The target was barstar, a bacterial inhibitor of the ribonuclease barnase.

Target sequence: MRGSLDAFNDILGGGFGTPDNGWVLRWLNSELSRSALGYEATARRLQRLLRTCHPSNRPAIQVRLLRAEREEGATLFDEIVEIIRDHGPDPDQPQDGIRLELL

The site was mostly helical. It included a basic stretch of the target (R64, R67, R70), an acidic stretch (E79, E82, D86) and hydrophobic residues such as L5, L76 and I80. The binder was a 116-residue nanobody, numbered sequentially along its chain rather than by an antibody scheme.

Starting binder: QVQLQESGGGLVQAGGSLRLSCVASGRTISSHMIVWFRQAPGKERKFVAAIELDSPDYAESVKGRFTISRDNAKNTVHLQMNSLKPEDTAVYYCHSDRVLTDSSYWGKGTQVTVSS

A model of the two together, with the target as the first chain:
């Protein structure tokens, strides 16, 4: 999952054969995805990251884990949406970029 | 990827104030957790403050004196440091991460020196 999401973000940037013009990404059953990728899933990923990260990063990850356990901050779902929206239409060129539809 | 640049460090007398800035370029950091760390010579980097969305957390040693805030329009995070003490002397580093990616981004640091 970890490496594939970095690759996903790069693909959305148009570097690997994606359309040069704008296109629509339709996320079906997005409310089910939001529930599945909520704070519990986010906390689980952070717990795994604590086990694999460089020791110097543990304090920041611990703070983020505590926040996810309090249901604060961004979830995994929120981060996927933000990655997609980082490639959204530019106001100066509204026909370019990716428009996200949550269905 | 994200590039981070700290600014606002300097020399200040005890009791004084400084405001640090961390400007991100490359990608929007609105969903990132931004963390300030500090490191005195020969010591480990220590957590100072973090912000995720608009919700801050602080190390006990800086609570009530430091305030972290985010300006998403400028892709910037600030650390307002009041009532500075000689113990606050360190290089201050900005750090960014995202849960989905395991990429960790560090700034080059900005020196803060608090004289007694």
């Amino acid at each position: 999952m970890r490496g594939s999401l970095d690759a996903f973000n790069d693909i959305l940037g148009g570097g690997f054969g994606t359309p040069d013009n704008g296109w629509v990404l339709r996320w079906l059953n997005s409310e089910l995805s939001r529930s599945a990728l909520g704070y519990e899933a986010t906390a689980r990923r952070l717990q795994r990251l604590l086990r694999t990260c460089h020791p110097s990063n543990r304090p920041a990850i611990q703070v983020r884990l505590l926040r996810a356990e309090r249901e604060e901050g961004a979830t995994l779902f929120d981060e996927i949406v933000e990655i997609i929206r980082d490639h959204g239409p530019d106001p100066d060129q509204p026909q370019d970029g990716i428009r996200l539809e949550l269905l | 990827q994200v590039q981070l640049q700290e600014s606002g460090g300097g020399l200040v007398q005890a009791g004084g104030s400084l405001r640090l800035s961390c400007v991100a370029s490359g990608r929007t950091i609105s969903s990132h957790m931004i963390v300030w760390f500090r490191q005195a010579p020969g010591k480990e980097r220590k957590f100072v403050a973090a912000i995720e969305l608009d919700s801050p957390d602080y190390a006990e040693s800086v609570k009530g004196r430091f305030t972290i805030s985010r300006d998403n329009a400028k892709n910037t995070v600030h650390l307002q440091m009041n009532s500075l003490k000689p113990e606050d002397t360190a290089v201050y580093y900005c750090h960014s991460d995202r849960v989905l990616t395991d990429s960790s981004y560090w700034g080059k640091g900005t020196q803060v020196t608090v004289s007694s």

All structures and binding changes came from a computational model's assessment of each variant's interface, and none was measured.

## Trial 1: R27->Q

R27->Q in CDR1 left predicted affinity essentially unchanged. The arginine had only grazed target N9, and the glutamine made no stable contact, suggesting that this position contributed little. The starting design remained the current lead.

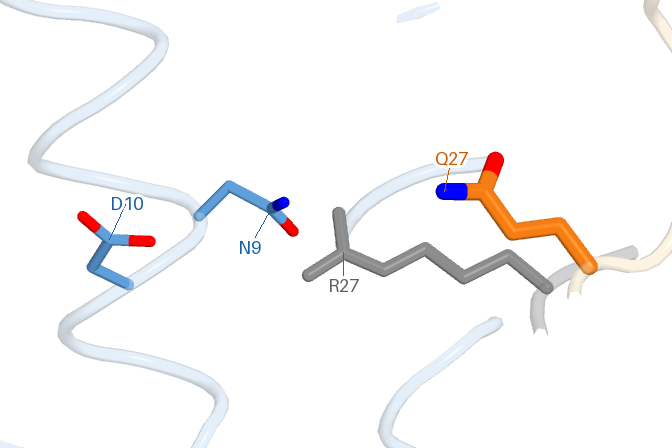
R27->Q near target N9 and D10, with the old side chain in gray, the new one in orange and target residues in blue. Only one of the repeated predictions is pictured each time, with dashes for its possible hydrogen bonds; the description keeps to bonds found in a majority of the models.

## Trial 2: R98->Q

R98->Q in CDR3 gave higher predicted affinity and became the current lead. The arginine had packed against target E79 and I83 and formed a salt bridge with D86; the glutamine kept only the I83 contact. In CDR1, however, binder T28 and S30 gained hydrogen bonds to target D86, and S30 another to E82. Removing the long arginine may have left D86 available to these small hydroxyl side chains.

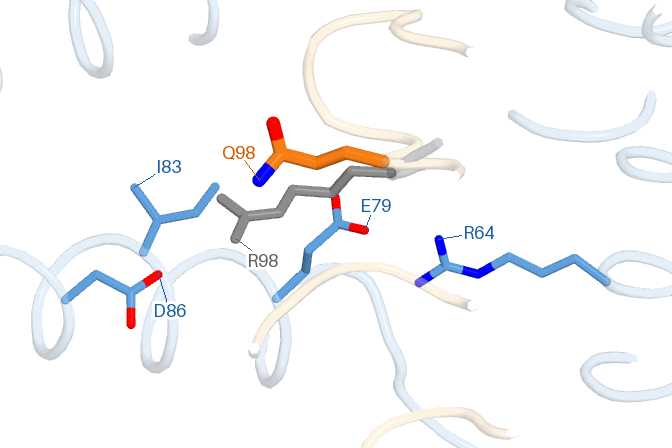
R98->Q with target R64, E79, I83 and D86.

## Trial 3: D57->K

Predicted affinity was far lower with D57->K in CDR2. The aspartate had formed salt bridges with target R67 and R70, despite lying near the like-charged E72. The lysine only touched target V63, and the new CDR1 hydrogen bonds disappeared. A positive charge facing two arginines probably turned attraction into repulsion.

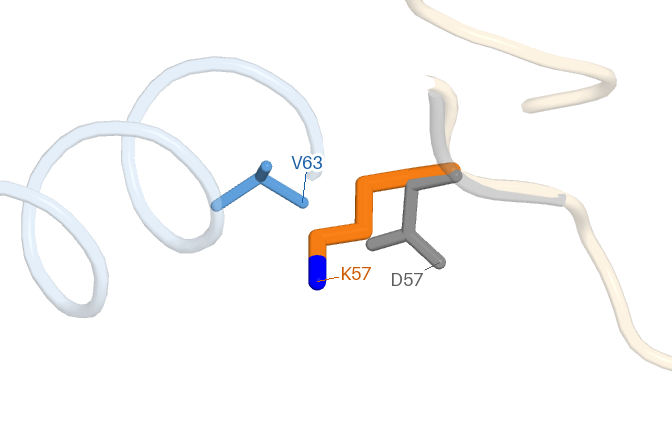
D57->K with target V63, the old binder overlaid on the new pose.

## Trial 4: T28->F

The CDR1 replacement T28->F was expected to hurt binding. Threonine had hydrogen-bonded to target D86, whereas phenylalanine, which has no hydroxyl, found no lasting contact. Binder S30 also lost its bond to D86, so the aromatic ring may have disturbed its neighbours as well.

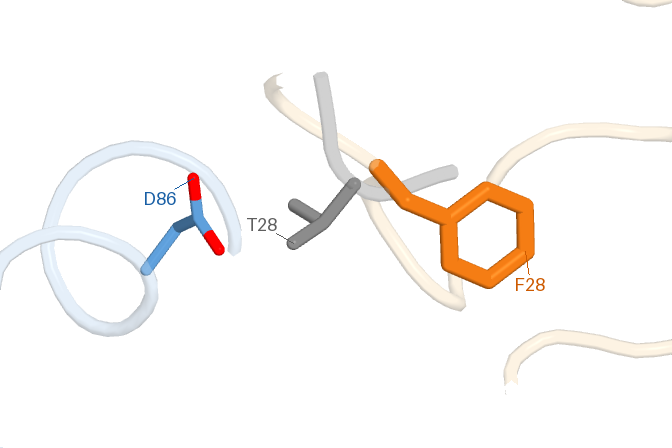
T28->F with target D86.

## Trial 5: S30->R and L53->Y

Together, S30->R in CDR1 and L53->Y in CDR2 lowered predicted affinity. The arginine exchanged serine's hydrogen bonds to target E82 and D86 for salt bridges, and the tyrosine added target G73 to leucine's contact with A74. Binder T28 lost its hydrogen bond to target D86, and binder H95 its bond to target N57. Complementary charge was evidently not enough, although neither replacement could be blamed alone.

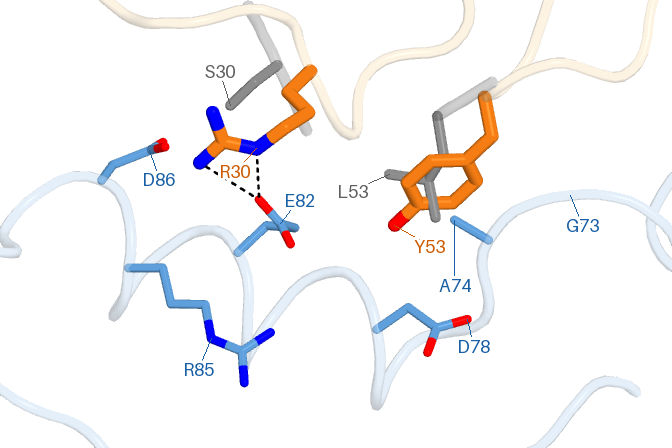
S30->R and L53->Y with target G73, A74, D78, E82, R85 and D86.

## Trial 6: S31->T and T101->R

S31->T in CDR1 with T101->R in CDR3 was expected to hurt binding severely. The new threonine hydrogen-bonded to target E82, against which serine had packed. At binder position 101, a marginal contact with target D6 gave way to packing on L5, E79 and I83. The pose shifted, and binder T28 and S30 lost their hydrogen bonds, which may have outweighed the added contacts.

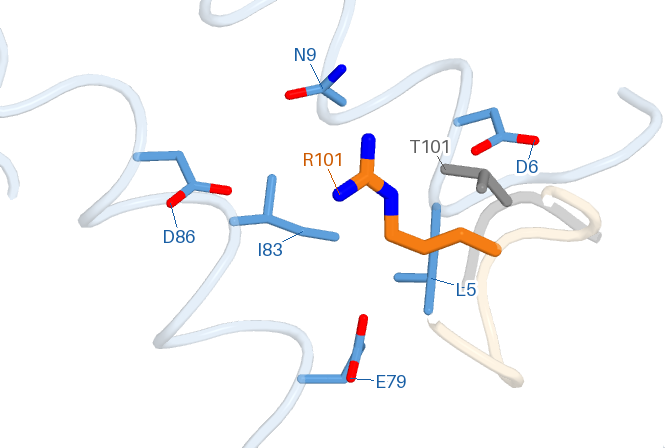
T101->R with target L5, D6, N9, E79, I83 and D86.

## Trial 7: T28->S and V99->A

Predicted affinity rose with T28->S in CDR1 and V99->A in CDR3, and the pair entered the current lead. Serine preserved the hydrogen bond to target D86. Alanine kept the backbone hydrogen bonds to target R45 and E79 but gave up valine's packing on R45, L46 and R64. Salt bridges from binder D97 to target R64 and binder D102 to target R45 also went. These contacts did not explain the gain.

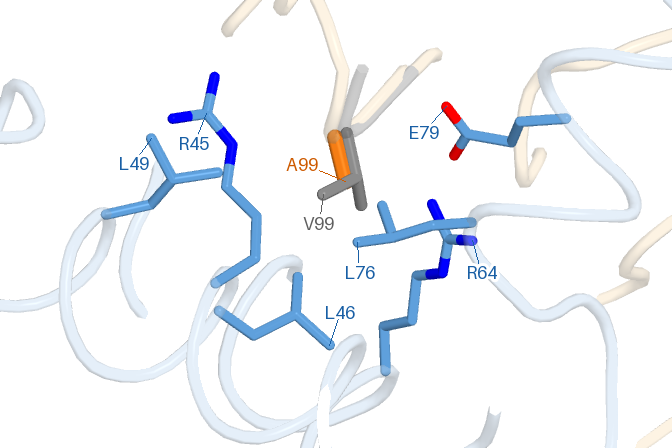
V99->A with target R45, L46, L49, R64, L76 and E79.

## Trial 8: M33->E and D102->N

Combining M33->E in CDR1 with D102->N in CDR3 made predicted affinity much lower. The glutamate formed salt bridges with target R64 and R67 but lost methionine's packing on A60. The asparagine still touched target L49, without aspartate's backbone hydrogen bond to R2. Burying another carboxylate near binder E52, which already served those arginines, may have been costly, though the two replacements were not separated.

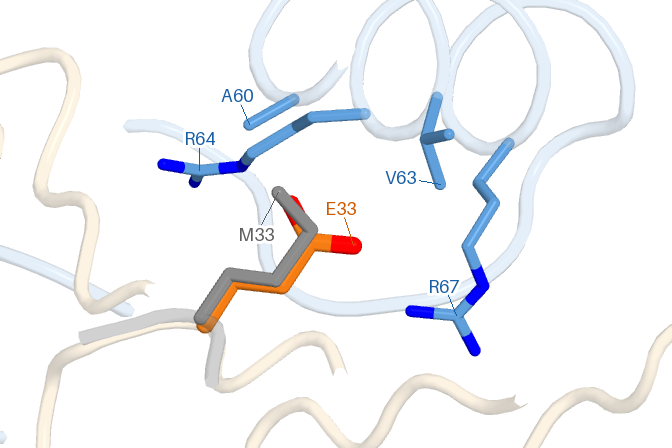
M33->E with target A60, V63, R64 and R67.

## Trial 9: S31->H and M33->W

The CDR1 pair S31->H and M33->W sharply reduced predicted affinity. Histidine hydrogen-bonded to target E82, where serine had only packed, and tryptophan extended methionine's contacts with target A60 and R64 to V63 and R67. Meanwhile, binder S30 lost its bond to target D86, and binder P56 its backbone bond to target R67. One or both larger side chains may have crowded the interface.

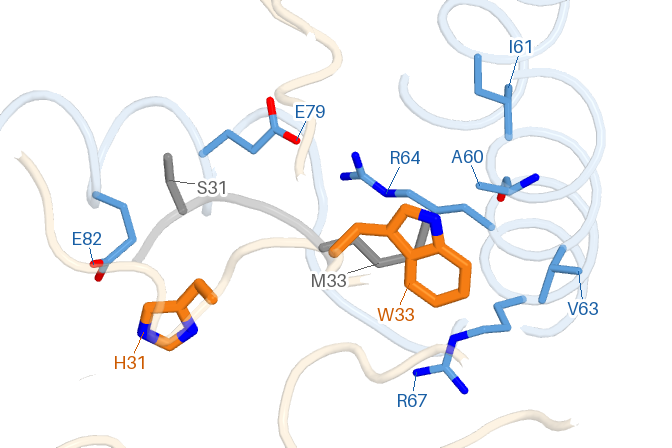
S31->H and M33->W with target A60, I61, V63, R64, R67, E79 and E82.

## Trial 10: L100->W

L100->W in CDR3 caused a large fall in predicted affinity. Leucine had packed against target L76, E79 and I80 while its backbone hydrogen-bonded to R45 and E79. Tryptophan lost all of these and lay against target N9 and I83 instead, probably because it was too large for the recess. Binder S28 and S30 also lost hydrogen bonds.

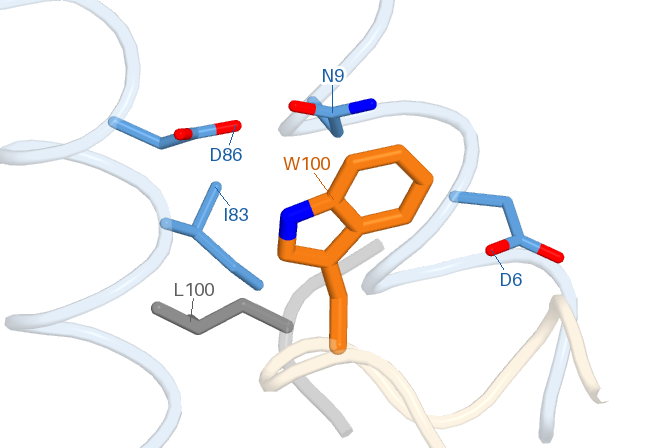
L100->W with target D6, N9, I83 and D86, the old binder overlaid on the new pose.

## Trial 11: L100->Q and T101->I

Predicted affinity was far lower with L100->Q and T101->I in CDR3. Glutamine retained leucine's backbone bonds and added a hydrogen bond to target R45, but its packing moved from I80 to L5. Isoleucine packed on target I83, whereas threonine had only brushed R2, L5 and R45. Binder S28 and S30 again lost hydrogen bonds. A polar amide may have suited the hydrophobic recess poorly, although its effect was not isolated.

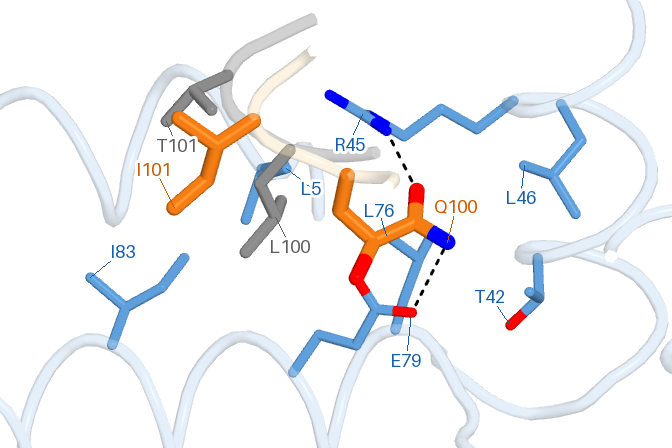
L100->Q and T101->I with target L5, T42, R45, L46, L76, E79 and I83.

## Trial 12: D102->G and S104->A

D102->G and S104->A in CDR3 were together expected to help binding, and the variant became the current lead. Aspartate had packed on target L49 and made a backbone hydrogen bond to R2; glycine only skimmed R45 and L49. Alanine rested against target N57 as serine had. Greater loop freedom or fewer polar groups to desolvate might have helped, but the contacts offered no clear reason.

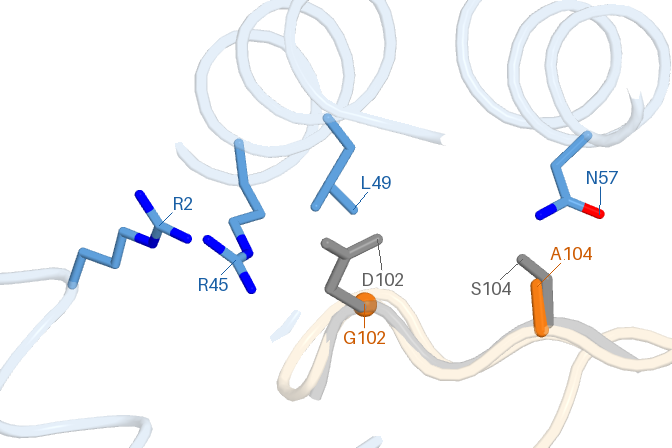
D102->G and S104->A with target R2, R45, L49 and N57.

## Trial 13: S31->V and L100->I

With S31->V in CDR1 and L100->I in CDR3, predicted affinity dropped steeply. Valine packed on target E82 like serine. Isoleucine kept the backbone bonds and the contact with target I80, but touched L76 instead of L5. Binder S28 lost its bond to target D86. Branching next to the backbone may have fitted poorly at either position.

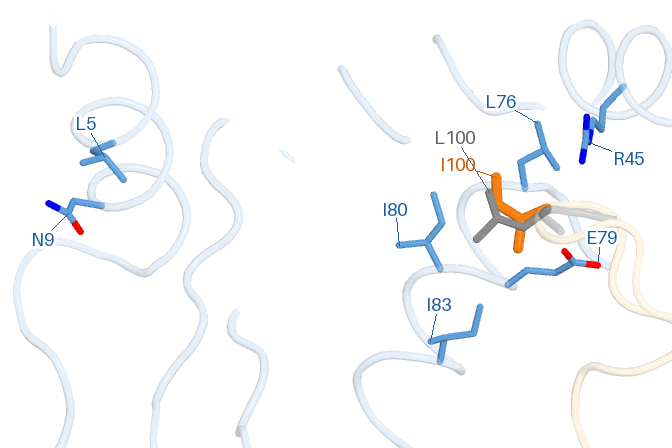
L100->I with target L5, N9, R45, L76, E79, I80 and I83.

## Trial 14: S31->L

S31->L alone in CDR1 gave much lower predicted affinity. Both residues packed on target E82, but with leucine, binder S28 lost its hydrogen bond to target D86 and binder S30 its bond to E82. Together with the threonine, histidine and valine variants, this suggested that position 31 had little room for anything larger than serine.

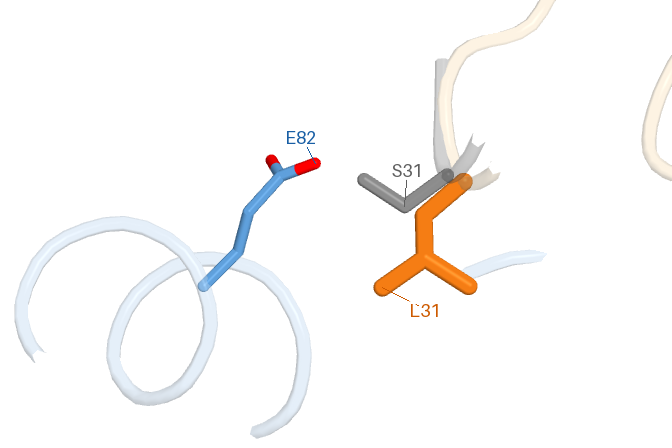
S31->L with target E82, the old binder overlaid on the new pose.

## Trial 15: H95->N and Q98->H

The CDR3 replacements H95->N and Q98->H were expected to hurt binding greatly. Binder H95 had hydrogen-bonded to target N57 and packed on A60, which the shorter asparagine scarcely reached. Binder Q98 had packed on target E79, a contact that histidine largely lost. Binder S28 also released target D86. Either replacement could have loosened the loop's seating.

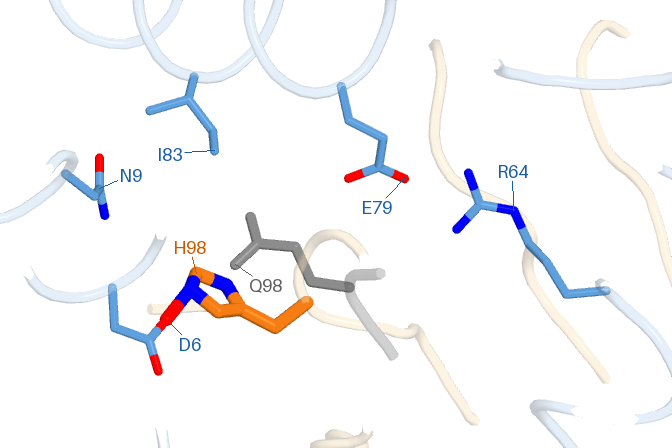
Q98->H with target D6, N9, R64, E79 and I83.

## Trial 16: S30->N

S30->N in CDR1 made no appreciable difference to predicted affinity, and the current lead was kept. Serine had hydrogen-bonded to both target E82 and D86, while asparagine bonded to and packed on D86 alone. Another compact hydrogen-bond donor appeared to suffice here.

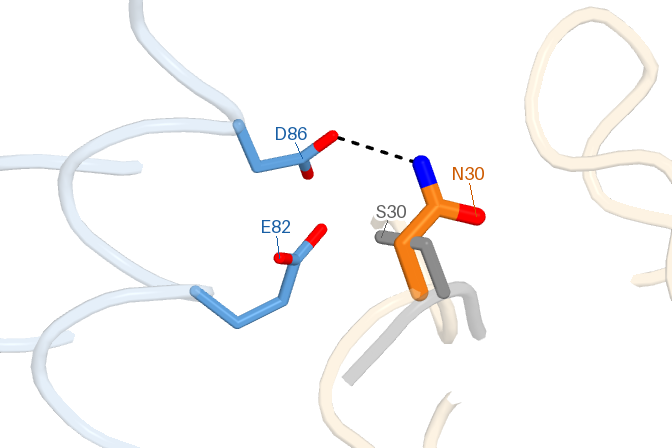
S30->N with target E82 and D86.

## Final design

The best design came from trial 12 and carried T28->S, R98->Q, V99->A, D102->G and S104->A. Its predicted affinity was far higher than that of the starting binder, and its interface was modelled with confidence.

Final binder: QVQLQESGGGLVQAGGSLRLSCVASGRSISSHMIVWFRQAPGKERKFVAAIELDSPDYAESVKGRFTISRDNAKNTVHLQMNSLKPEDTAVYYCHSDQALTGSAYWGKGTQVTVSS

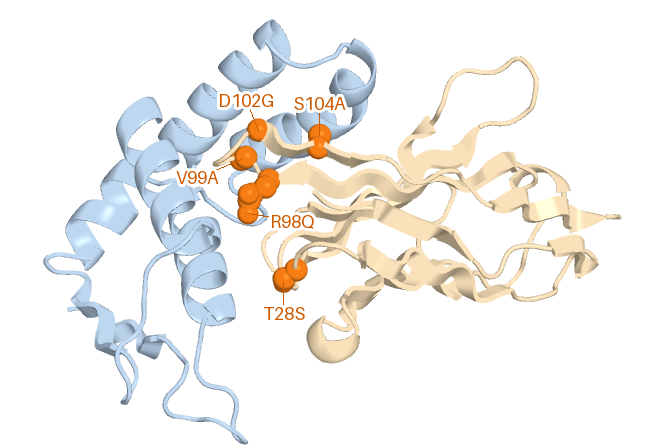
The final complex, with the target in pale blue, the binder in pale orange and side chains that differ from the start as orange spheres.

## What the predictions favored

Against target E82 and D86, the predictions favored small polar side chains in CDR1: serine at binder positions 28 and 31, and serine or asparagine at 30. Nearly every variant with lower predicted affinity lost a hydrogen bond to D86. Neutral glutamine was preferred to arginine at binder position 98, despite the acidic surroundings.

The basic stretch favored an acidic partner, shown most directly by binder D57 facing target R67 and R70. Binder E52 and D97 supplied further salt bridges, and framework F37 and F47 covered target P59, A60 and V63, though these four were never varied. Binder M33 and H95 were retained, their alternatives having been tried only in pairs.

In CDR3, the predictions favored leucine at position 100 against target L5 and I80, with the backbone of binder residues 99 and 100 bonded to target R45 and E79. Small residues at binder positions 99, 102 and 104 accompanied the gains. The changes to avoid were a positive charge at binder position 57, an aromatic ring at 28 or 100, and added bulk at 31. Extra salt bridges or packing were no guarantee of higher predicted affinity, especially when existing hydrogen bonds were lost.